Side-chain swaps in a minibinder against homocysteine S-methyltransferase

The target was a bacterial homocysteine S-methyltransferase, possibly a single domain of it: MIQSAETVKVSLNTIKETLLSKSSNNVSKGKIIVATVKGDIHDIGKNIVKIMLENYGYEVIDLGKDVPIEEVVEVAKKRNIKLVGLSALMTTTVQSMKDTIQALRDNEINAKVFVGGAVLTEEYAEEMGADYYSKDAKSAVEIAKLNF

The starting design was a helical minibinder of 75 residues: QTLREQFEEILEDLQELVEEFEERTEDGEERREFAEIFLVLADDFFRLMEEIGIEDEELIRRLRAFLRYLRELVQ

A model of the two together, with the target as the first chain:
Amino acid sequence: MIQSAETVKVSLNTIKETLLSKSSNNVSKGKIIVATVKGDIHDIGKNIVKIMLENYGYEVIDLGKDVPIEEVVEVAKKRNIKLVGLSALMTTTVQSMKDTIQALRDNEINAKVFVGGAVLTEEYAEEMGADYYSKDAKSAVEIAKLNF
Amino acid sequence: QTLREQFEEILEDLQELVEEFEERTEDGEERREFAEIFLVLADDFFRLMEEIGIEDEELIRRLRAFLRYLRELVQ
């Protein structure tokens, strides 16, 4: 009745392989760009949002931090992205966020934009032309549900 | 990189950010404002850990102590 450690290990590996196969067959709920804006190197909030979105089954295209405005536009166009998430931690880089939103509009990128960052308010997000304000990572999931 | 390793890295990044801030500022009002920002980030991170179901006692204890510290700075 007592299984050896080797027997248990083989059984667990078989279960893992089955779960991975089922996961690989799941269709992504949607593709989402996340980026910490040009001039901002503090991407803690973006990384929290990324992991939360991935946990709910979204494919996250993470551009990283200090992301050039033109890169956001280029990737959104190339990948036909419908939802873009922008983050900033510092008040000095919020202008880069506004400029990135404007660049998406100027290039006729048909994507919704949500913005997050502890320095932001919902009123300021609306003023800069964002479609949504995300106060936390869970809010980002709710926004994704609205758009996919 | 495992989810636990990613969470430990996020916590370390938060701690480093607070240390950088504390070295840089002497103004009490500015300290309170930044502490509020860091508290929002740390609370959101704690909620992520709860959502995913992380049960690492050491990581949870470190984060709770960090949250307590940040709450005192806001006061």

The site on the target had a largely hydrophobic helical stretch, formed by I44, G45, N47, I48, I51, M52, N55 and Y56. Around it lay loop residues H42, D43, L89, M90, A118, V119 and D136, along with helical T91, A137 and K138. The binder met this surface with its first two helices. All structures and binding effects described here were computed, and none was measured. Each variant was built on the baseline, meaning the best design up to that point, and compared with it.

The first swap was D44->Y, in the binder's second helix. The aspartate packed against target D136 and A137 and hydrogen-bonded to the A137 backbone, although this put it near the like charge of D136. Predicted binding was greatly reduced, and the variant could not be placed on the target with any confidence. The backbone hydrogen bond may have been worth more than the repulsion cost, or the ring may have been too large for the space.

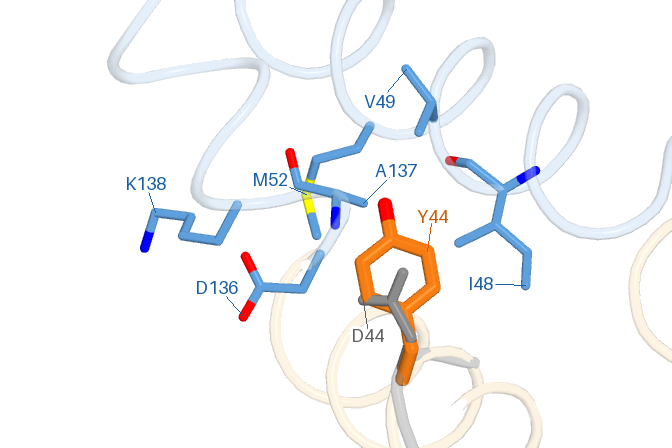
The D44->Y swap near target I48, D136, A137 and K138, with the old side chain in gray, the new one in orange and target residues in blue. Here and below, any dashes link polar atoms that lie close in one sampled model; some don't hold up in repeat predictions, and the text doesn't count them.

E33->Y changed a second-helix glutamate that had no persistent contact with the target. Predicted binding improved, and Y33 was carried into the baseline. The tyrosine only grazed target T91 and V119. An aromatic ring could cover a little nonpolar surface there that a charged side chain could not, though such light contact is a thin explanation.

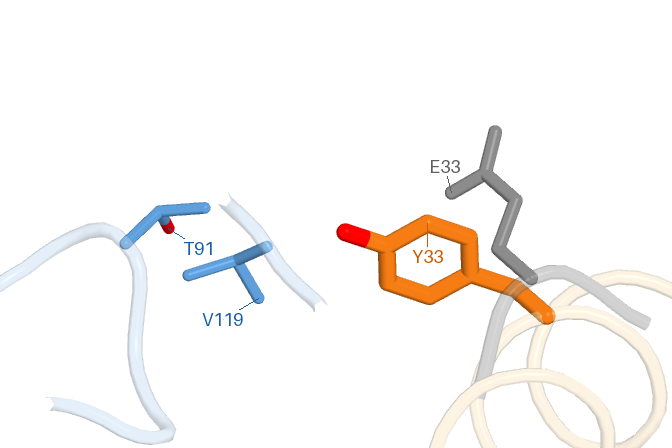
The E33->Y swap with target T91 and V119.

In the first helix, L17->S replaced a leucine that packed against target H42, I44 and L89. This sharply reduced predicted binding. The serine just brushed target I44, and although binder I37 picked up a contact with target L89, that did not compensate. A small polar group probably left this mostly hydrophobic corner poorly filled.

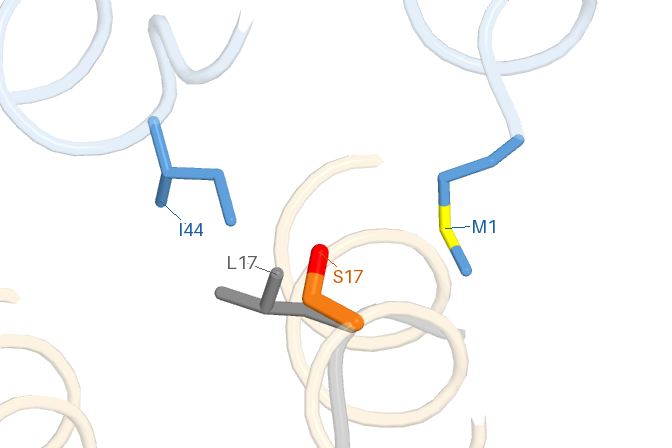
The L17->S swap with target M1 and I44.

F45->I exchanged the second-helix phenylalanine resting on target I48 for another hydrophobic residue. Predicted binding was much reduced, and no reliable pose emerged. Isoleucine is shorter and branches close to the backbone, so it may have failed to fill the space the ring occupied between the binder's core and the target.

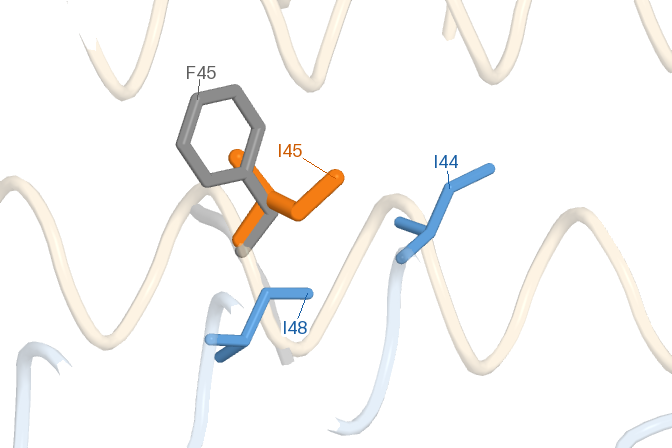
The F45->I swap with target I44 and I48.

D44->L returned to the aspartate that lay against target D136 and bonded to the backbone of A137. Once more predicted binding was greatly reduced, with the binder's placement left uncertain. Leucine is much nearer to aspartate in size than tyrosine is, so bulk alone seemed an unlikely cause. Both replacements removed the carboxylate, which suggested that its hydrogen bond helped to locate the helix.

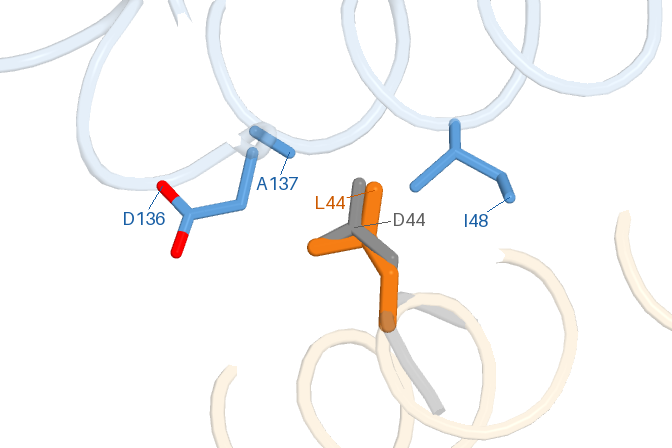
The D44->L swap with target I48, D136 and A137.

I37->V removed one carbon from a second-helix side chain that packed on target A118. Predicted binding was reduced. The valine still packed on A118, so no lost contact accounted for the result, although the shorter side chain may have buried less of the target loop.

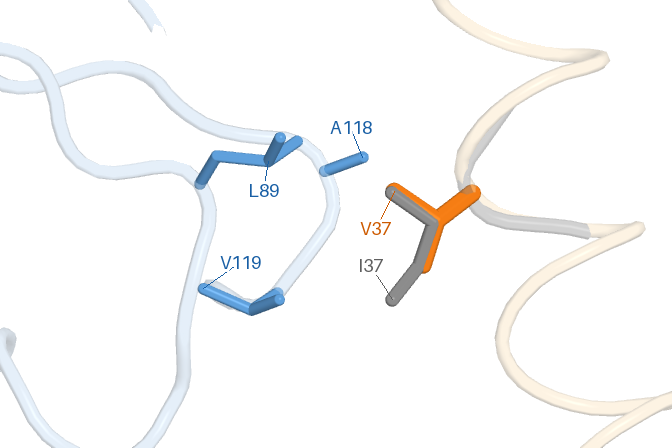
The I37->V swap with target L89, A118 and V119.

E20->N altered a first-helix glutamate that made only glancing contact with target H42. The result was a large reduction in predicted binding, and the variant found no well-defined pose. So faint a contact did not explain this. Asparagine favors helices less than glutamate does and lacks its charge, and either difference could have contributed.

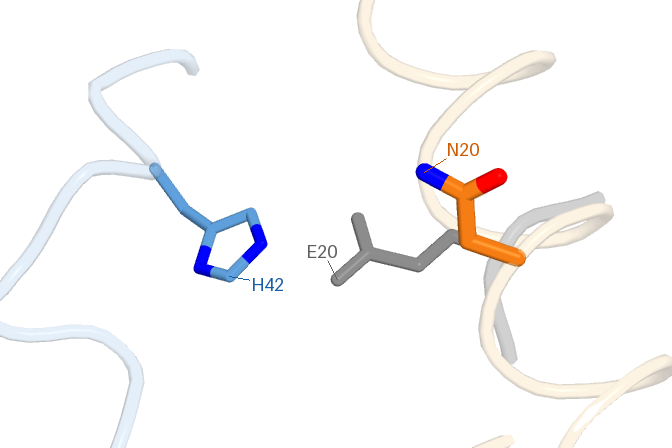
The E20->N swap with target H42.

L41->A trimmed a second-helix leucine that lightly touched target G45, I48 and L89. Predicted binding was strongly reduced, leaving no trustworthy model of the complex. The leucine lay among several hydrophobic interface residues, and I suspect that cutting it back opened a cavity and left those neighbors less well supported.

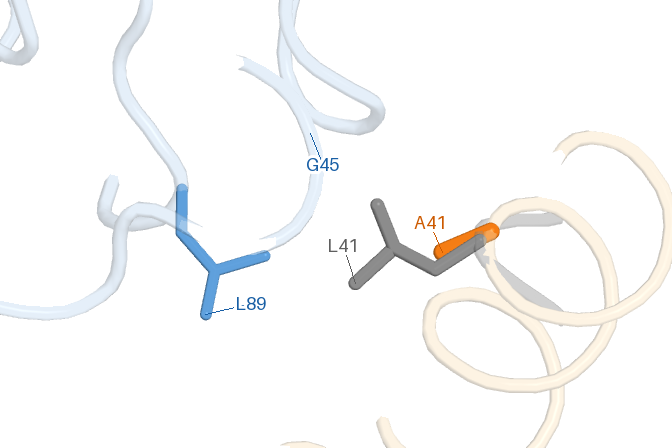
The L41->A swap with target G45 and L89.

F66->L fell in the binder's third helix, where the phenylalanine had no lasting contact with the target. Here predicted binding improved, and L66 joined Y33 in the baseline. The leucine made no steady target contact either, so the interface offered no explanation. An indirect effect on how the binder's helices packed together was one possibility.

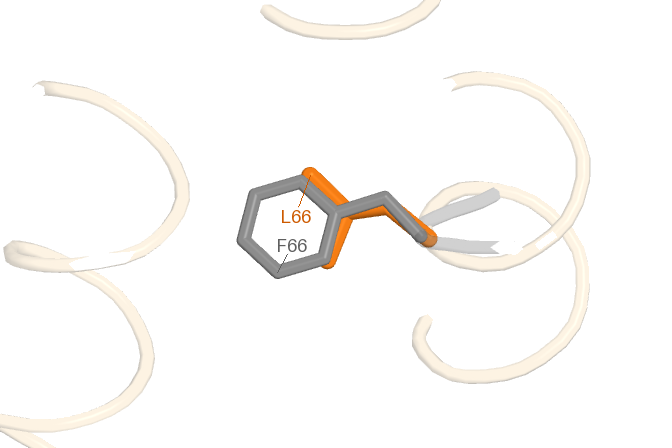
The F66->L swap, with no target residue near enough to show.

I54->Y changed a residue in the loop after the binder's second helix, likewise without steady target contact. Predicted binding was heavily reduced. The tyrosine gained no stable hold on the target, but the pose shifted, and binder L3, L17 and I37 lost their packing on target I51, I44 and V119, respectively. The larger side chain may have disturbed the binder's own packing, with effects spreading across the interface.

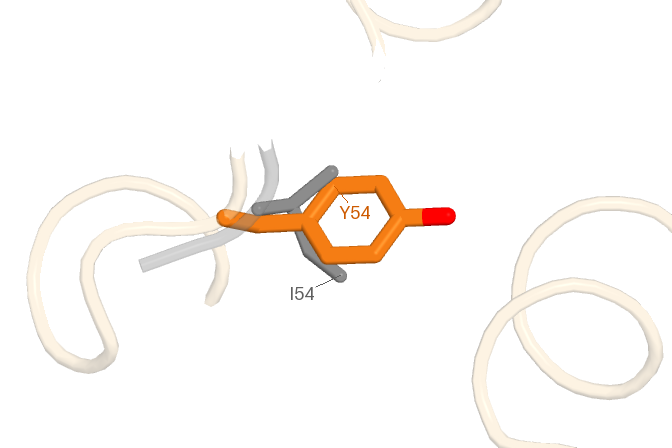
The I54->Y swap, with no target residue within drawing distance.

Nearby, I52->V shortened a second-helix isoleucine that in the baseline only skimmed target I51 and N55. For this variant predicted binding was greatly reduced, and the pose was uncertain. Those light contacts hardly accounted for such a loss. Perhaps the isoleucine also braced the end of the helix against the rest of the binder.

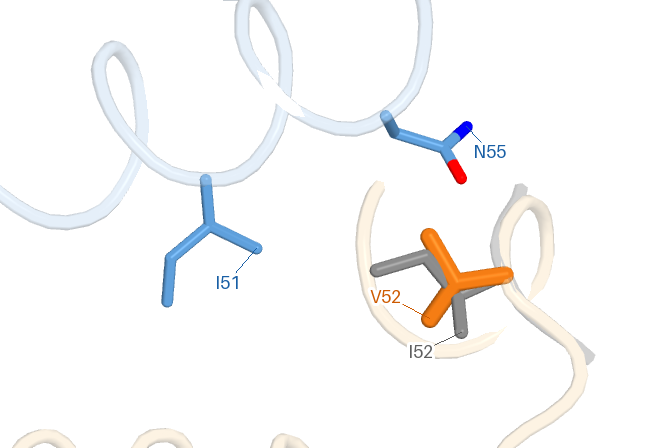
The I52->V swap with target I51 and N55.

V40->A cut back a second-helix valine that packed against target A118. Predicted binding was essentially unchanged, and the baseline kept valine. The alanine barely reached A118, so this contact was probably of little value, or else alanine's preference for helices offset its loss.

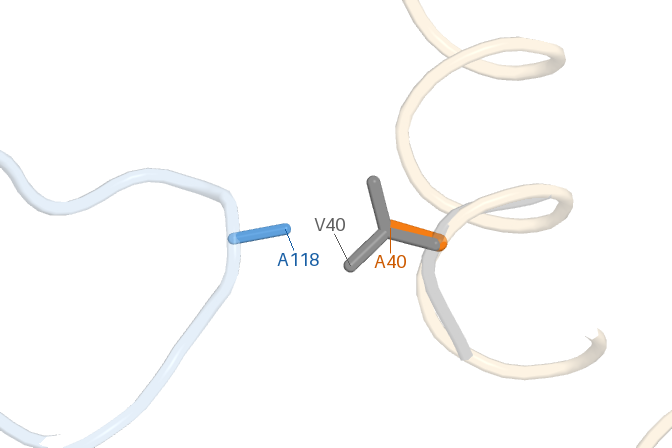
The V40->A swap with target A118.

D13->L concerned a first-helix aspartate that packed on target I44 and sat near the like charge of target D43. The swap reduced predicted binding severely, and no convincing pose was found. The contacts did not explain this, since leucine should remove the repulsion and suit an isoleucine neighbor. The position may lie at the solvent-exposed rim, where a polar group helps define which face of the helix is buried.

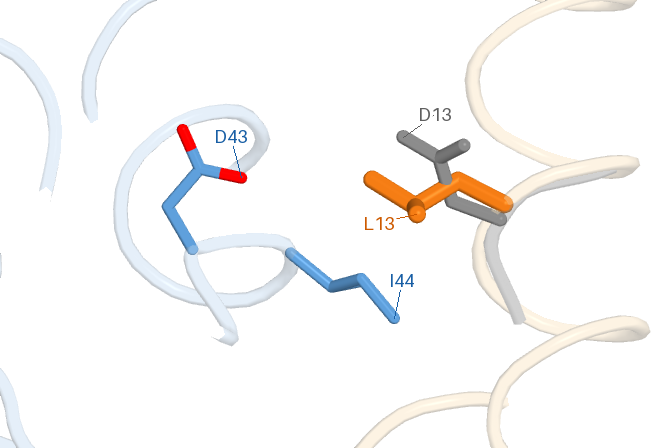
The D13->L swap with target D43 and I44.

E51->N replaced a second-helix glutamate that packed on target M52 and Y56, hydrogen-bonded to Y56 and formed a salt bridge with K138. Predicted binding was much reduced. The asparagine still packed on target M52 and made hydrogen bonds to N55 and Y56, but the salt bridge and the packing on Y56 were gone, as was the contact of binder L3 with target I51. Hydrogen bonds alone apparently could not stand in for glutamate's charge and reach.

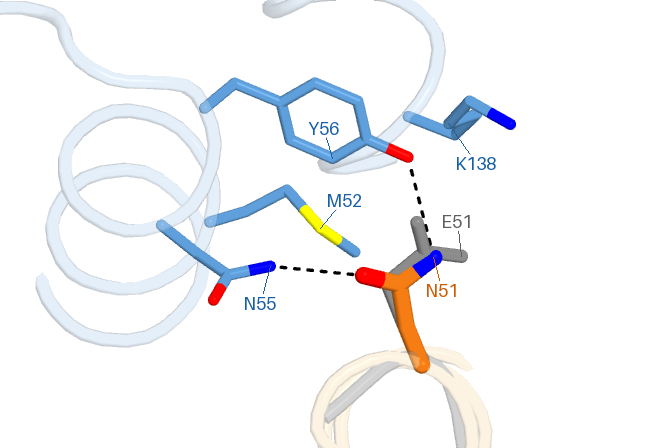
The E51->N swap with target M52, N55, Y56 and K138.

L48->V shortened the second-helix leucine that lay across target I48, I51 and M52. This left predicted binding about unchanged, and leucine stayed in the baseline. The valine kept target I48 and M52 while giving up I51. A smaller aliphatic group seemed sufficient, perhaps because the binder's first helix also covered target I51.

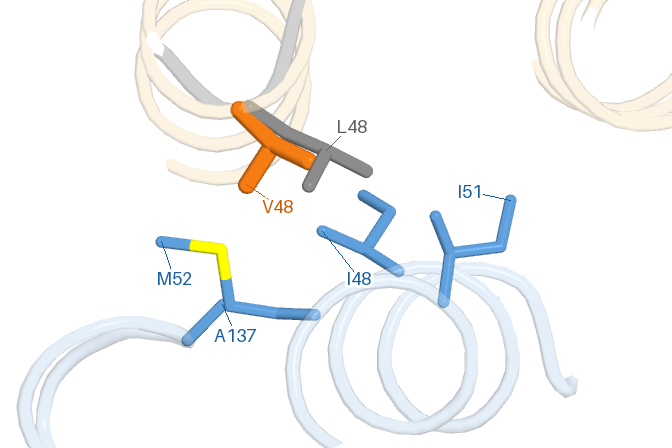
The L48->V swap with target I48, I51, M52 and A137.

L48->F put an aromatic ring in place of the same leucine, over target I48, I51 and M52. Predicted binding was drastically reduced, and the variant had no dependable pose. Taken with the valine result, this pointed to a size limit, with the rigid ring probably too large to fit between the two proteins.

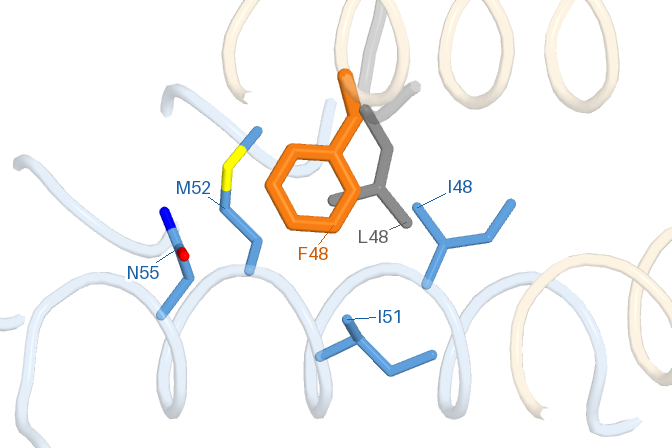
The L48->F swap with target I48, I51, M52 and N55.

L17->I exchanged the first-helix leucine on target H42, I44 and L89 for its isomer. Predicted binding remained about the same, and the swap was not carried forward. The isoleucine packed only on target H42. Since serine had fared so poorly here, nonpolar bulk seemed to matter more than the exact set of contacts.

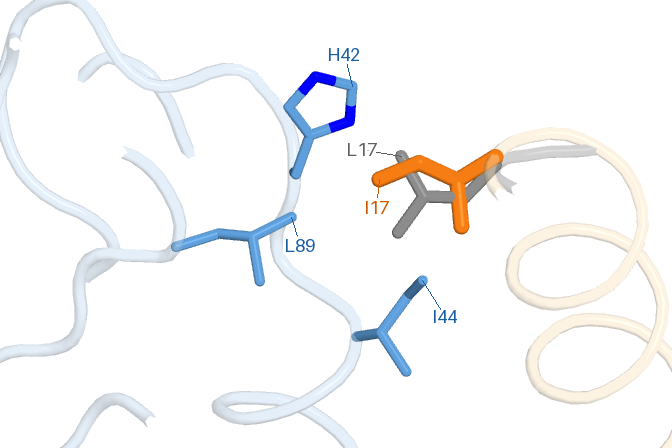
The L17->I swap with target H42, I44 and L89.

F21->A removed a first-helix ring that packed on target M90. Predicted binding was reduced. The alanine had no steady contact with the target, and new packing of binder I37 on target L89 did not make up the difference. Methionine packs well against aromatic rings, so losing that pairing was the likely cause.

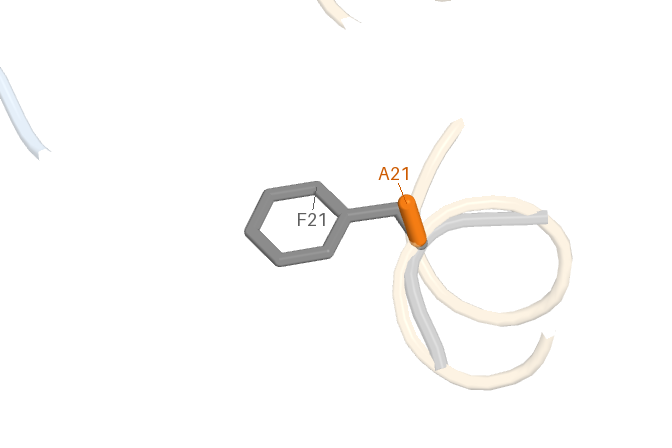
The F21->A swap, with no target residue close enough to appear.

E51->A stripped back the glutamate that packed on target M52 and Y56, hydrogen-bonded to Y56 and paired with K138. Predicted binding was again greatly reduced. The alanine kept only the packing on target M52, the pose shifted, and binder L3 came away from target I51. Asparagine and alanine had both lost the salt bridge and the packing on Y56, which suggested that these anchored this end of the binder.

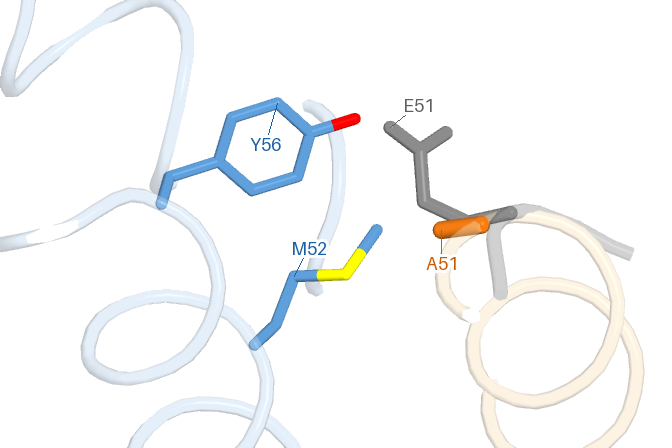
The E51->A swap with target M52 and Y56.

The best design overall carried E33->Y/F66->L. Its predicted binding was greatly improved over the start, and its interface was modelled with confidence.

Its sequence was: QTLREQFEEILEDLQELVEEFEERTEDGEERRYFAEIFLVLADDFFRLMEEIGIEDEELIRRLRALLRYLRELVQ

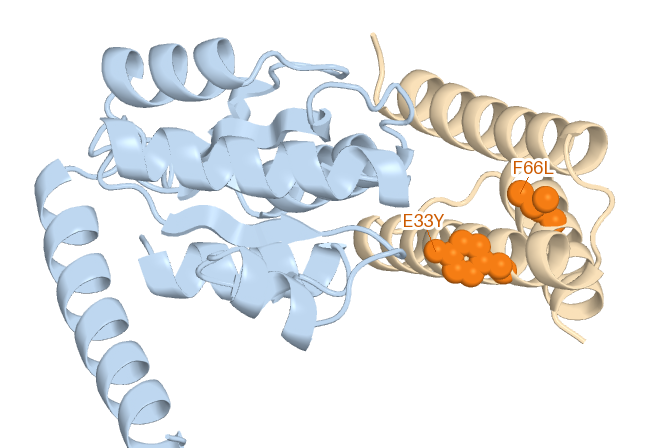
The final complex, with the target in pale blue, the binder in pale orange and the side chains that differ from the start as orange spheres.

Against this target, the predictions favored a close-fitting hydrophobic face with polar anchors beside it. Binder L3, Q6, F7, I10 and L14 covered target I44, I48 and I51, though none was varied. Near them, the predictions favored phenylalanine at binder position 45, leucine at 41, isoleucine at 52, and leucine or valine at 48, where phenylalanine should be avoided. Toward the target's loops, they favored leucine or isoleucine at binder position 17, phenylalanine at 21 against target M90, and isoleucine at 37 against target A118 and V119. Tyrosine was preferred at binder position 33, while 40 tolerated alanine.

The favored polar anchors were binder E51, reaching target Y56 and K138, and binder D44, bonded to the backbone of target A137. Binder R47 also paired with target D136, but went untested. The predictions argued against replacing binder D13 or D44 with hydrophobic residues merely to relieve a nearby like charge. They also favored keeping binder E20 and I54 and placing leucine at 66, so positions with little or no target contact should not be assumed free to change.